Biochemist: The target is a helix-turn-helix conjugative transposon-like domain-containing protein from Clostridium.

Target sequence: MLKSAKQELQRVVELAKKGDEKAKENIMLRFKPFVKLYVQAVSPVTRHENDLIKVGMLAVLNAIQSYDINKNNFVEYVEGLIKNSFKHAMEK

Starting minibinder: SKREIYLKFRDKYFEPIKNLVKKYKGKSTKKDRQNYLDDFFSLAIDTYFDSVDPMFEVEDDKELKKEVKKLAKRLLKELLKKVRKYLKESKKE

Modelled complex:
């Protein structure tokens, strides 16, 4: 029986919450392209791109720490935190 | 299998993206632009983890993985193009 990516991500998140640095890196690498996509859409001028990417990646780290492992919606949870971290970038 | 992957991309990425573009046609407030960006972001990330990531985890076919990787890169490029086009055009109104 093939494991789903959702089950595998849940396992990786559990390891990351316990302090496994490779698990944290795995999660951050999976979400970094989407953080970069969001930043490039809101800021076509690259002057602040690296700073905004750091904000989004901190949201990913915060999601790992604050995620309730008894739930089964990590992707949705991270998504919400990333969106919230960038709301002020659009408002100024 | 290649055809199956293409159909999943079409159904999971390109058709919903077209519907989302229609949803925001003529909508140009600051809130509309933020909602558009958030909706595209949500669609891309949710669909990717529901559709593409599982295929990478379970397929031993090296050429199939290469094709899926190309399609995923194409998705990100198309999403960025669509978002930038919308944001540029909505500011003119």
């Amino acid at each position: 029986m093939l494991k789903s990516a959702k089950q595998e991500l849940q396992r990786v998140v559990e390891l990351a919450k316990k302090g496994d640095e490779k698990a944290k890196e795995n999660i951050m690498l999976r979400f970094k392209p989407f953080v970069k996509l969001y930043v490039q859409a809101v800021s076509p001028v690259t002057r602040h791109e690296n700073d905004l990417i750091k904000v989004g990646m901190l949201a990913v780290l915060n999601a790992i720490q604050s995620y309730d492992i008894n739930k089964n919606n990590f992707v949705e949870y991270v998504e919400g935190l990333i969106k919230n971290s960038f709301k002020h970038a659009m408002e100024k | 299998s290649k055809r199956e992957i293409y159909l999943k991309f079409r159904d999971k990425y390109f058709e919903p993206i077209k519907n989302l573009v229609k949803k925001y046609k003529g909508k140009s407030t600051k809130k509309d632009r933020q909602n558009y960006l958030d909706d595209f972001f949500s669609l891309a990330i949710d669909t990717y983890f529901d559709s593409v990531d599982p295929m990478f985890e379970v397929e031993d076919d090296k050429e199939l993985k290469k094709e899926v990787k190309k399609l995923a890169k194409r998705l990100l490029k198309e999403l960025l193009k669509k978002v930038r086009k919308y944001l540029k055009e909505s500011k003119k109104e």

Structural biologist: All the structures and binding effects we discuss are predicted by computation, not measured.

Biochemist: The first trial makes Gln34Met, Tyr48Asp and Val52Leu in the binder's second helix. What happens?

Structural biologist: The trio comes out far ahead in the prediction and becomes the current lead. Met34 trades glutamine's hydrogen bond to target Tyr38 for packing against target Lys87 and Met90. Asp48 keeps tyrosine's contact with target Phe34 and adds a salt bridge to Arg30, while Leu52 just brushes the target. Elsewhere, binder Asp38 gives up its hydrogen bond to target Tyr38 and pairs with Lys87, binder Asp46 pairs with target Lys6, and binder Phe40 meets target Ala41. Better charge pairing may contribute, but this trial cannot divide the credit.

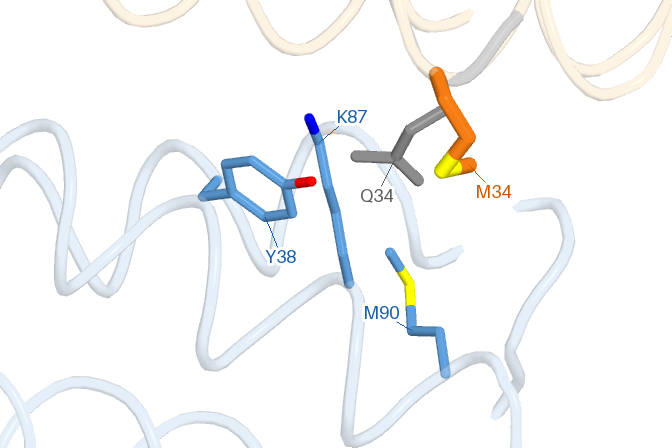
Gln34Met beside target Tyr38, Lys87 and Met90, with the old side chain gray, the new one orange and target residues blue. Each close-up shows one of several predicted models, with close polar atoms joined by dashes; some don't hold up in repeat predictions, and the text doesn't count them.

Biochemist: What about Phe40Ile, in the same helix?

Structural biologist: It underperforms badly in silico. Phe40 rests against target Leu37 and Ala41, whereas the variant cannot be placed reliably on the target. A shorter, branched side chain may fail to cover that nonpolar patch.

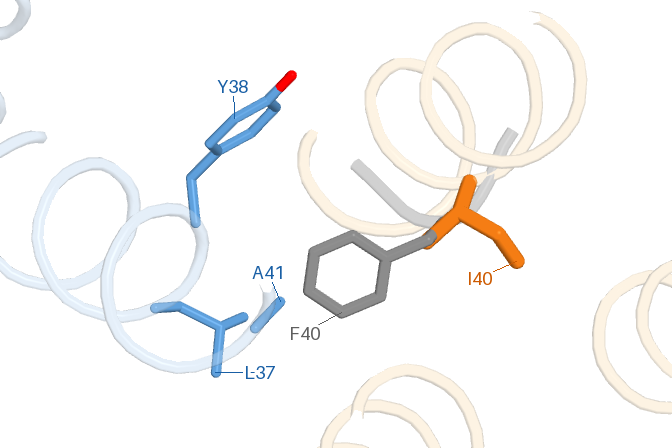
Phe40Ile overlaid on the earlier design's pose, with target Leu37, Tyr38 and Ala41.

Biochemist: And Phe41Tyr, Ile45Val, Pro54Asn and Met55Leu together?

Structural biologist: They are computed to be strongly unfavorable, with no dependable binding arrangement. In the lead, Phe41 nestles among target Phe34, Tyr38, Glu79, Ile82 and Lys83, and Ile45 adjoins Phe34 and Glu79. An added hydroxyl or a shorter side chain could spoil that fit. Pro54 and Met55, in the third helix, make little or no contact, but cannot be ruled out.

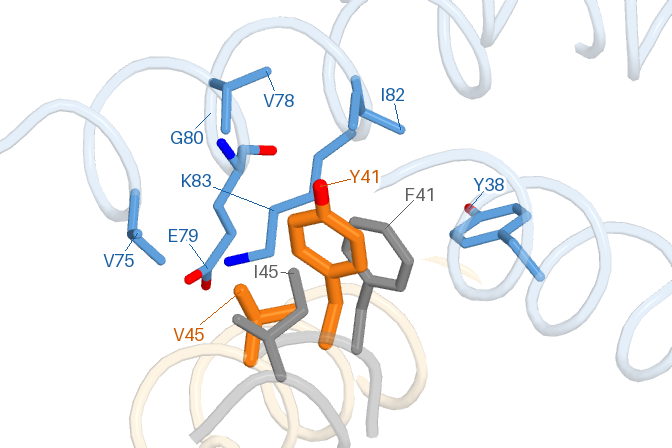
Phe41Tyr and Ile45Val superimposed on the earlier pose, with target residues including Tyr38, Glu79, Ile82 and Lys83.

Biochemist: How does Asp48Trp fare?

Structural biologist: It is far inferior by the score. Tryptophan reaches target Pro33 and hydrogen-bonds to the backbone of Arg30, but aspartate's salt bridge and Phe34 contact disappear. Binder Asp38 also loses its hold on target Lys83 and Lys87, and binder Leu37 leaves target Tyr38. The bulky ring seems to cost both a charge pair and the seating of the helix.

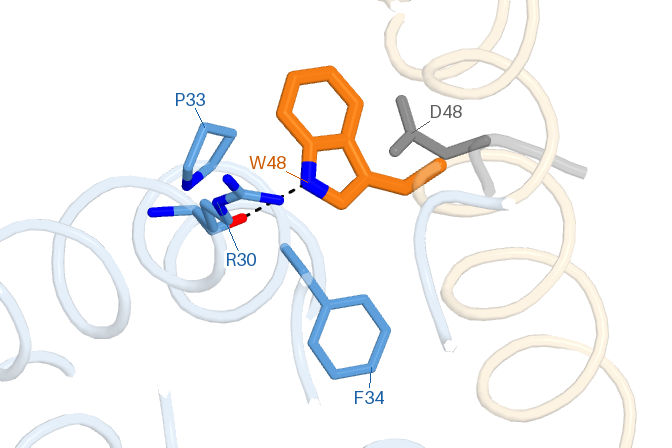
Asp48Trp with target Arg30, Pro33 and Phe34.

Biochemist: What does Phe40Tyr do?

Structural biologist: It is expected to hurt considerably. Tyrosine retains the contacts with target Leu37 and Ala41 and adds a hydrogen bond to that leucine's backbone. Binder Leu80 loses the same leucine, although binder Asp46 escapes the like charge of target Glu79. These shifts do not readily explain so large a drop.

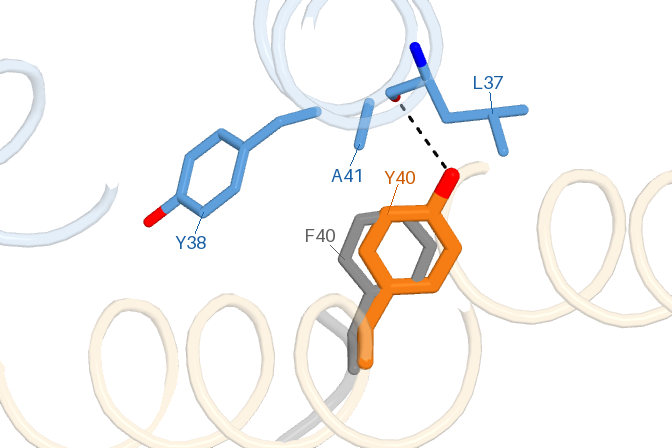
Phe40Tyr with target Leu37, Tyr38 and Ala41.

Biochemist: Next come Leu37Thr, Asp38Glu, Phe40Met and Arg84Leu.

Structural biologist: That set falls far behind in the prediction, and its placement is uncertain. In the lead, binder Leu37 lies against target Tyr38 and Val42, Asp38 pairs with target Lys87, and Phe40 covers its nonpolar patch. Arg84, in the fourth helix, hydrogen-bonds to target Ser43 and the Gln40 backbone, which a leucine side chain cannot do. Any of these changes could be responsible.

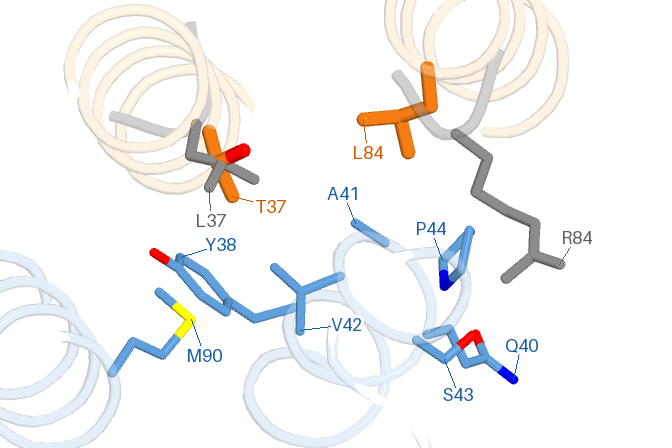
Arg84Leu and Leu37Thr laid over the earlier pose, with target residues including Tyr38, Gln40, Val42 and Ser43.

Biochemist: And Lys88Thr, in the fourth helix?

Structural biologist: It is computed to be highly unfavorable, leaving no trustworthy complex. Lys88 leans against Pro44 in a target loop. Threonine is shorter and less suited to a helix, which may matter, though one lost contact hardly explains the size of the effect.

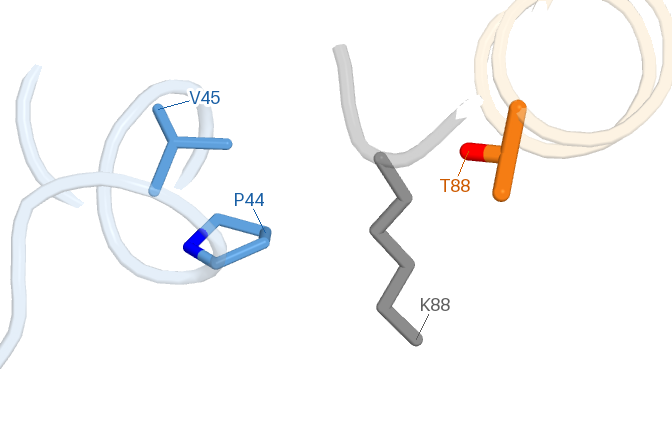
Lys88Thr overlaid on the earlier pose, with target Pro44 and Val45.

Biochemist: What of Pro54Val, Lys82Glu, Lys88Ile and Lys91Leu?

Structural biologist: Together they underperform severely in silico, and the binder's position is unresolved. In the lead, Lys88 and Lys91 touch target Pro44 and Val45, Pro54 grazes target Lys3 and Ser4, and Lys82 has no lasting contact. Position 88 again receives a branched residue, which is suggestive, but the other substitutions cloud the comparison.

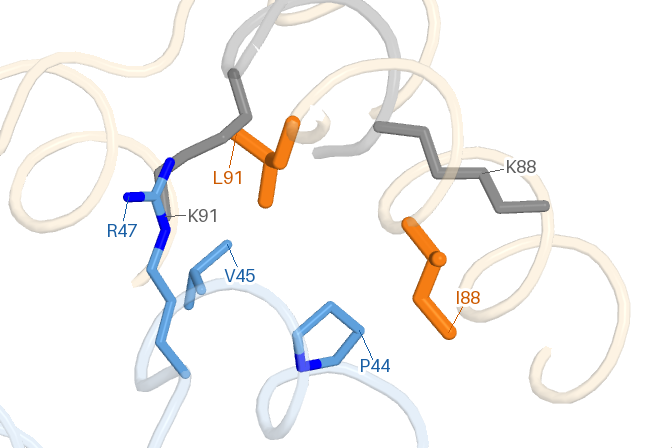
Lys91Leu and Lys88Ile with target Pro44, Val45 and Arg47.

Biochemist: Asp48Tyr restores the starting residue there. How does it compare?

Structural biologist: It is inferior by the score. Tyrosine still touches target Phe34, but the Arg30 salt bridge is gone, and binder Phe49 loses target Ala5 and Arg30. This isolates one substitution from the first trial and, together with the tryptophan result, suggests that a small acid suits this site better than an aromatic ring.

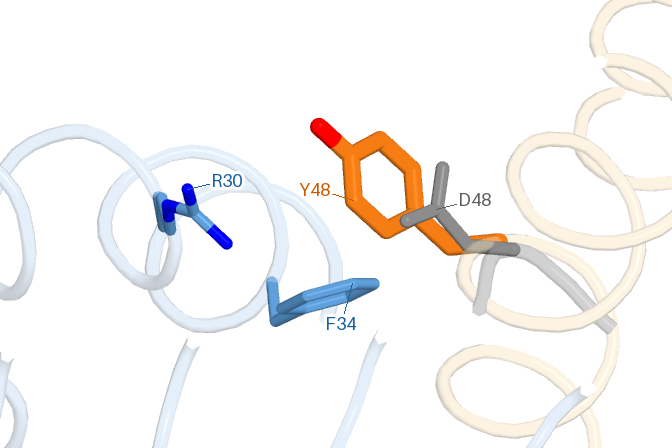
Asp48Tyr with target Arg30 and Phe34.

Biochemist: What about Pro16Ala, in the first helix?

Structural biologist: It outperforms the current lead in silico and is carried forward. Neither residue makes a persistent contact with the target, so the interface offers no explanation. Proline lacks the backbone NH that helical hydrogen bonding needs, and alanine may simply steady the binder's fold.

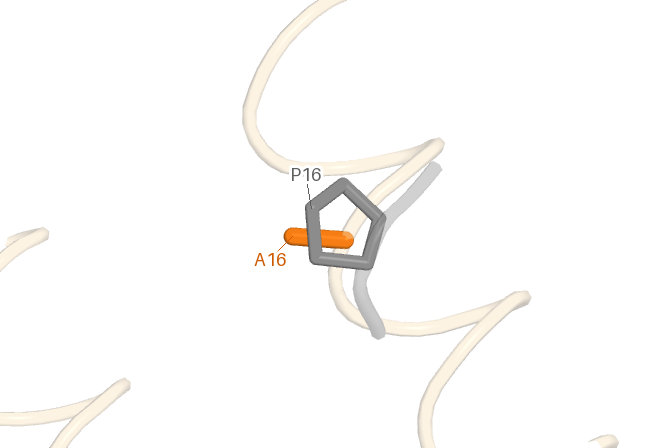
Pro16Ala, with no target residue near enough to be drawn.

Biochemist: Then Leu37Tyr, Asp48Phe and Leu80Arg?

Structural biologist: These are expected to hurt a great deal, and no reliable pose emerges. Tyrosine enlarges the side chain facing target Tyr38 and Val42, and phenylalanine cannot form the salt bridge to Arg30. Arginine puts a charge where Leu80 fits against target Leu37, Gln40 and Ala41. Each is a plausible liability.

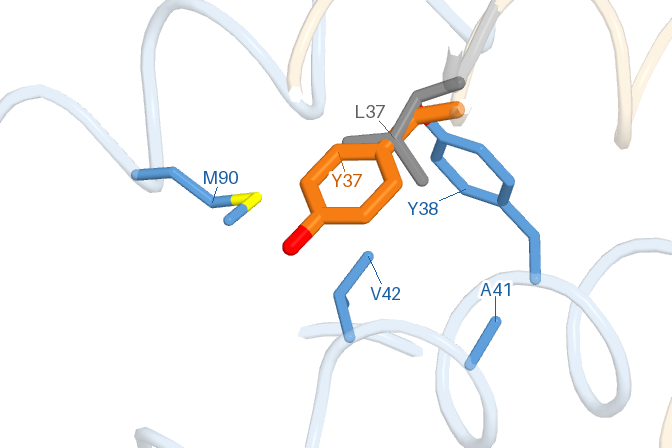
Leu37Tyr with target Tyr38, Ala41, Val42 and Met90.

Biochemist: How does Leu37Tyr do alone?

Structural biologist: It comes out well behind in the prediction, by a large margin. Tyrosine keeps leucine's contacts with target Tyr38 and Val42 and even reaches Met90, so the contacts do not account for the result. The larger ring may fit less comfortably despite touching more of the target.

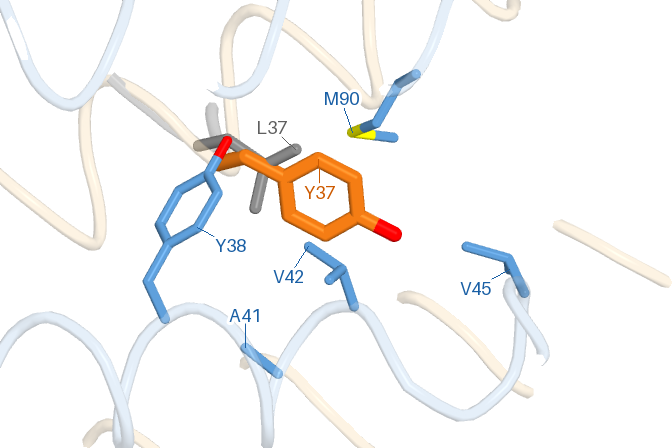
Leu37Tyr with target Tyr38, Ala41, Val42, Val45 and Met90.

Biochemist: And Leu87Ile, in the fourth helix?

Structural biologist: It is about level by the score, so the lead keeps leucine. The contact moves from target Val42 to Val45, apparently exchanging one hydrophobic interaction for a comparable one.

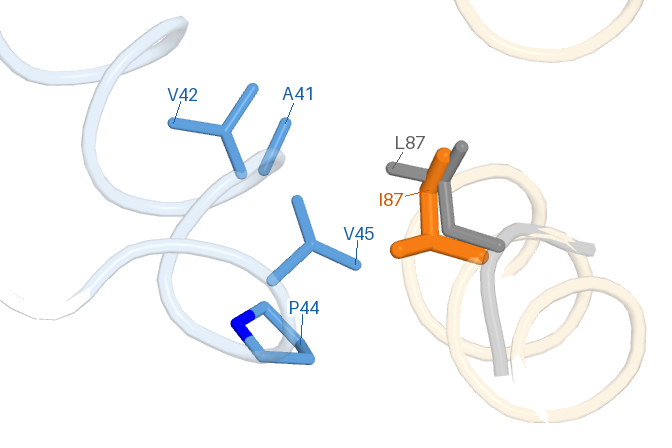
Leu87Ile with target Ala41, Val42, Pro44 and Val45.

Biochemist: What happens with Phe49Gln, in the second helix?

Structural biologist: It is computed to be unfavorable. Phe49 fills a site lined by target Ala5, Lys6, Leu9, Arg30, Phe31, Phe34 and Val75. Glutamine retains only Val75, and binder Asp48 loses its bridge to Arg30. The ring probably supplies hydrophobic packing and helps position the neighboring charge pair.

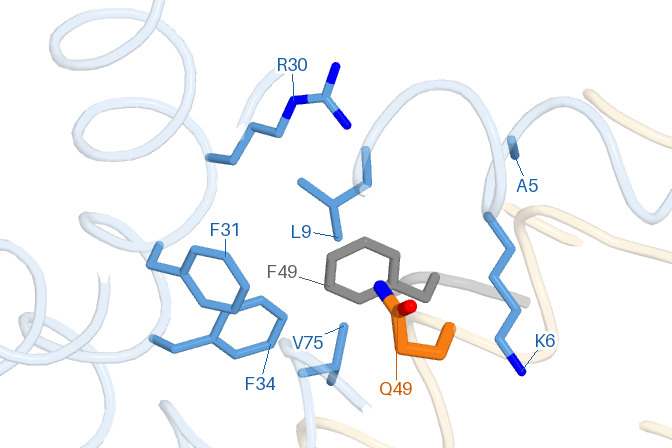
Phe49Gln with target Ala5, Lys6, Leu9, Arg30, Phe31, Phe34 and Val75.

Biochemist: What about Glu59Lys, Lys82Asp, Lys91Ala and Glu93Gln?

Structural biologist: The combination is superior by the score and becomes the current lead. These positions lie in the third helix, fourth helix and tail, and none engages the target steadily in the preceding lead. Afterward, only Ala91 lightly touches target Val45. Redistributed surface charge might help, but the contacts give no clear reason and single out no substitution.

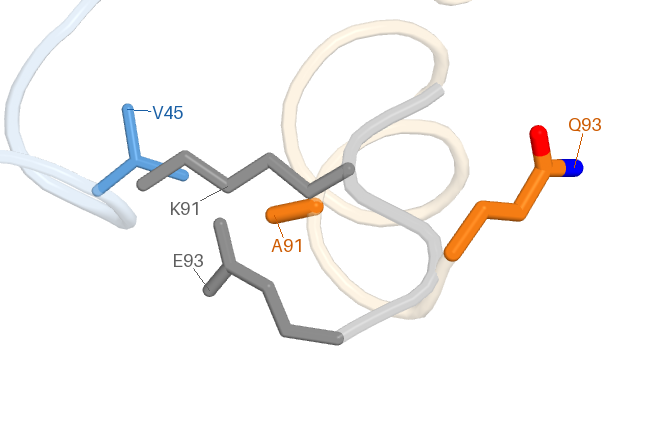
Lys91Ala and Glu93Gln with target Val45.

Biochemist: And Phe41Val, Ser42Asn, Arg84Phe and Leu87Phe?

Structural biologist: They underperform heavily in silico, with no credible docking arrangement. Valine is much smaller than the ring it replaces, and asparagine may disturb Ser42's hydrogen bonds to target Glu79 and Lys83. Phenylalanine cannot reproduce Arg84's hydrogen bonds, and at position 87 it may crowd target Val42 and Val45. Their separate effects are unknown.

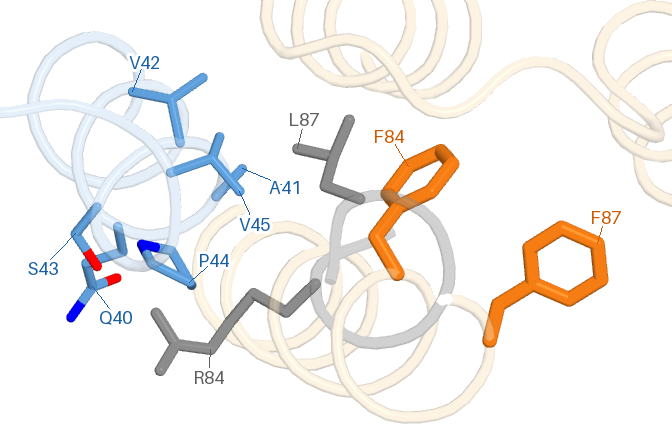
Arg84Phe and Leu87Phe placed on the earlier pose, with target Gln40 through Val45.

Biochemist: Which design is best overall?

Structural biologist: It is the one carrying Pro16Ala, Gln34Met, Tyr48Asp, Val52Leu, Glu59Lys, Lys82Asp, Lys91Ala and Glu93Gln. It comes out far ahead of the start in the prediction, with a confidently modelled interface.

Final sequence: SKREIYLKFRDKYFEAIKNLVKKYKGKSTKKDRMNYLDDFFSLAIDTDFDSLDPMFEVKDDKELKKEVKKLAKRLLKELLKDVRKYLKESAKQ

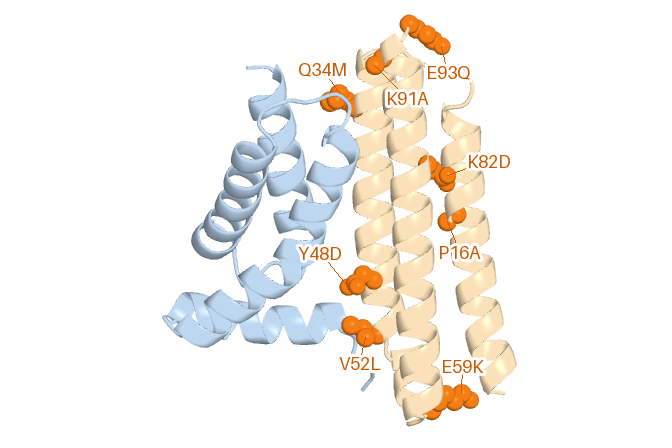
The final complex, with the target pale blue, the binder pale orange and side chains that differ from the start as orange spheres.

Biochemist: So what does this target want from a binder?

Structural biologist: The predictions favor a hydrophobic face on the binder's second helix, bordered by acids. Phe49 fills the site around target Leu9, Phe31 and Val75, Phe40 covers target Leu37 and Ala41, and the binder's Leu37 meets target Tyr38 and Val42. Asp48 pairs with target Arg30. Single substitutions support each of those choices.

Phe41 and Ile45 against target Phe34, Ser42's hydrogen bonds, and the salt bridges from Asp38 and Asp46 to target lysines also look important, though none is tested alone. The same caution applies to Leu80 and Arg84, which engage the target around Gln40 from the fourth helix. Nearby, the predictions accept leucine or isoleucine at 87 and prefer lysine to threonine at 88. Away from the interface, they favor alanine over proline at 16.

They argue against aromatics at binder position 48, tyrosine at 37 or 40, isoleucine at 40 and glutamine at 49. An extra contact or hydrogen bond does not by itself improve predicted binding here.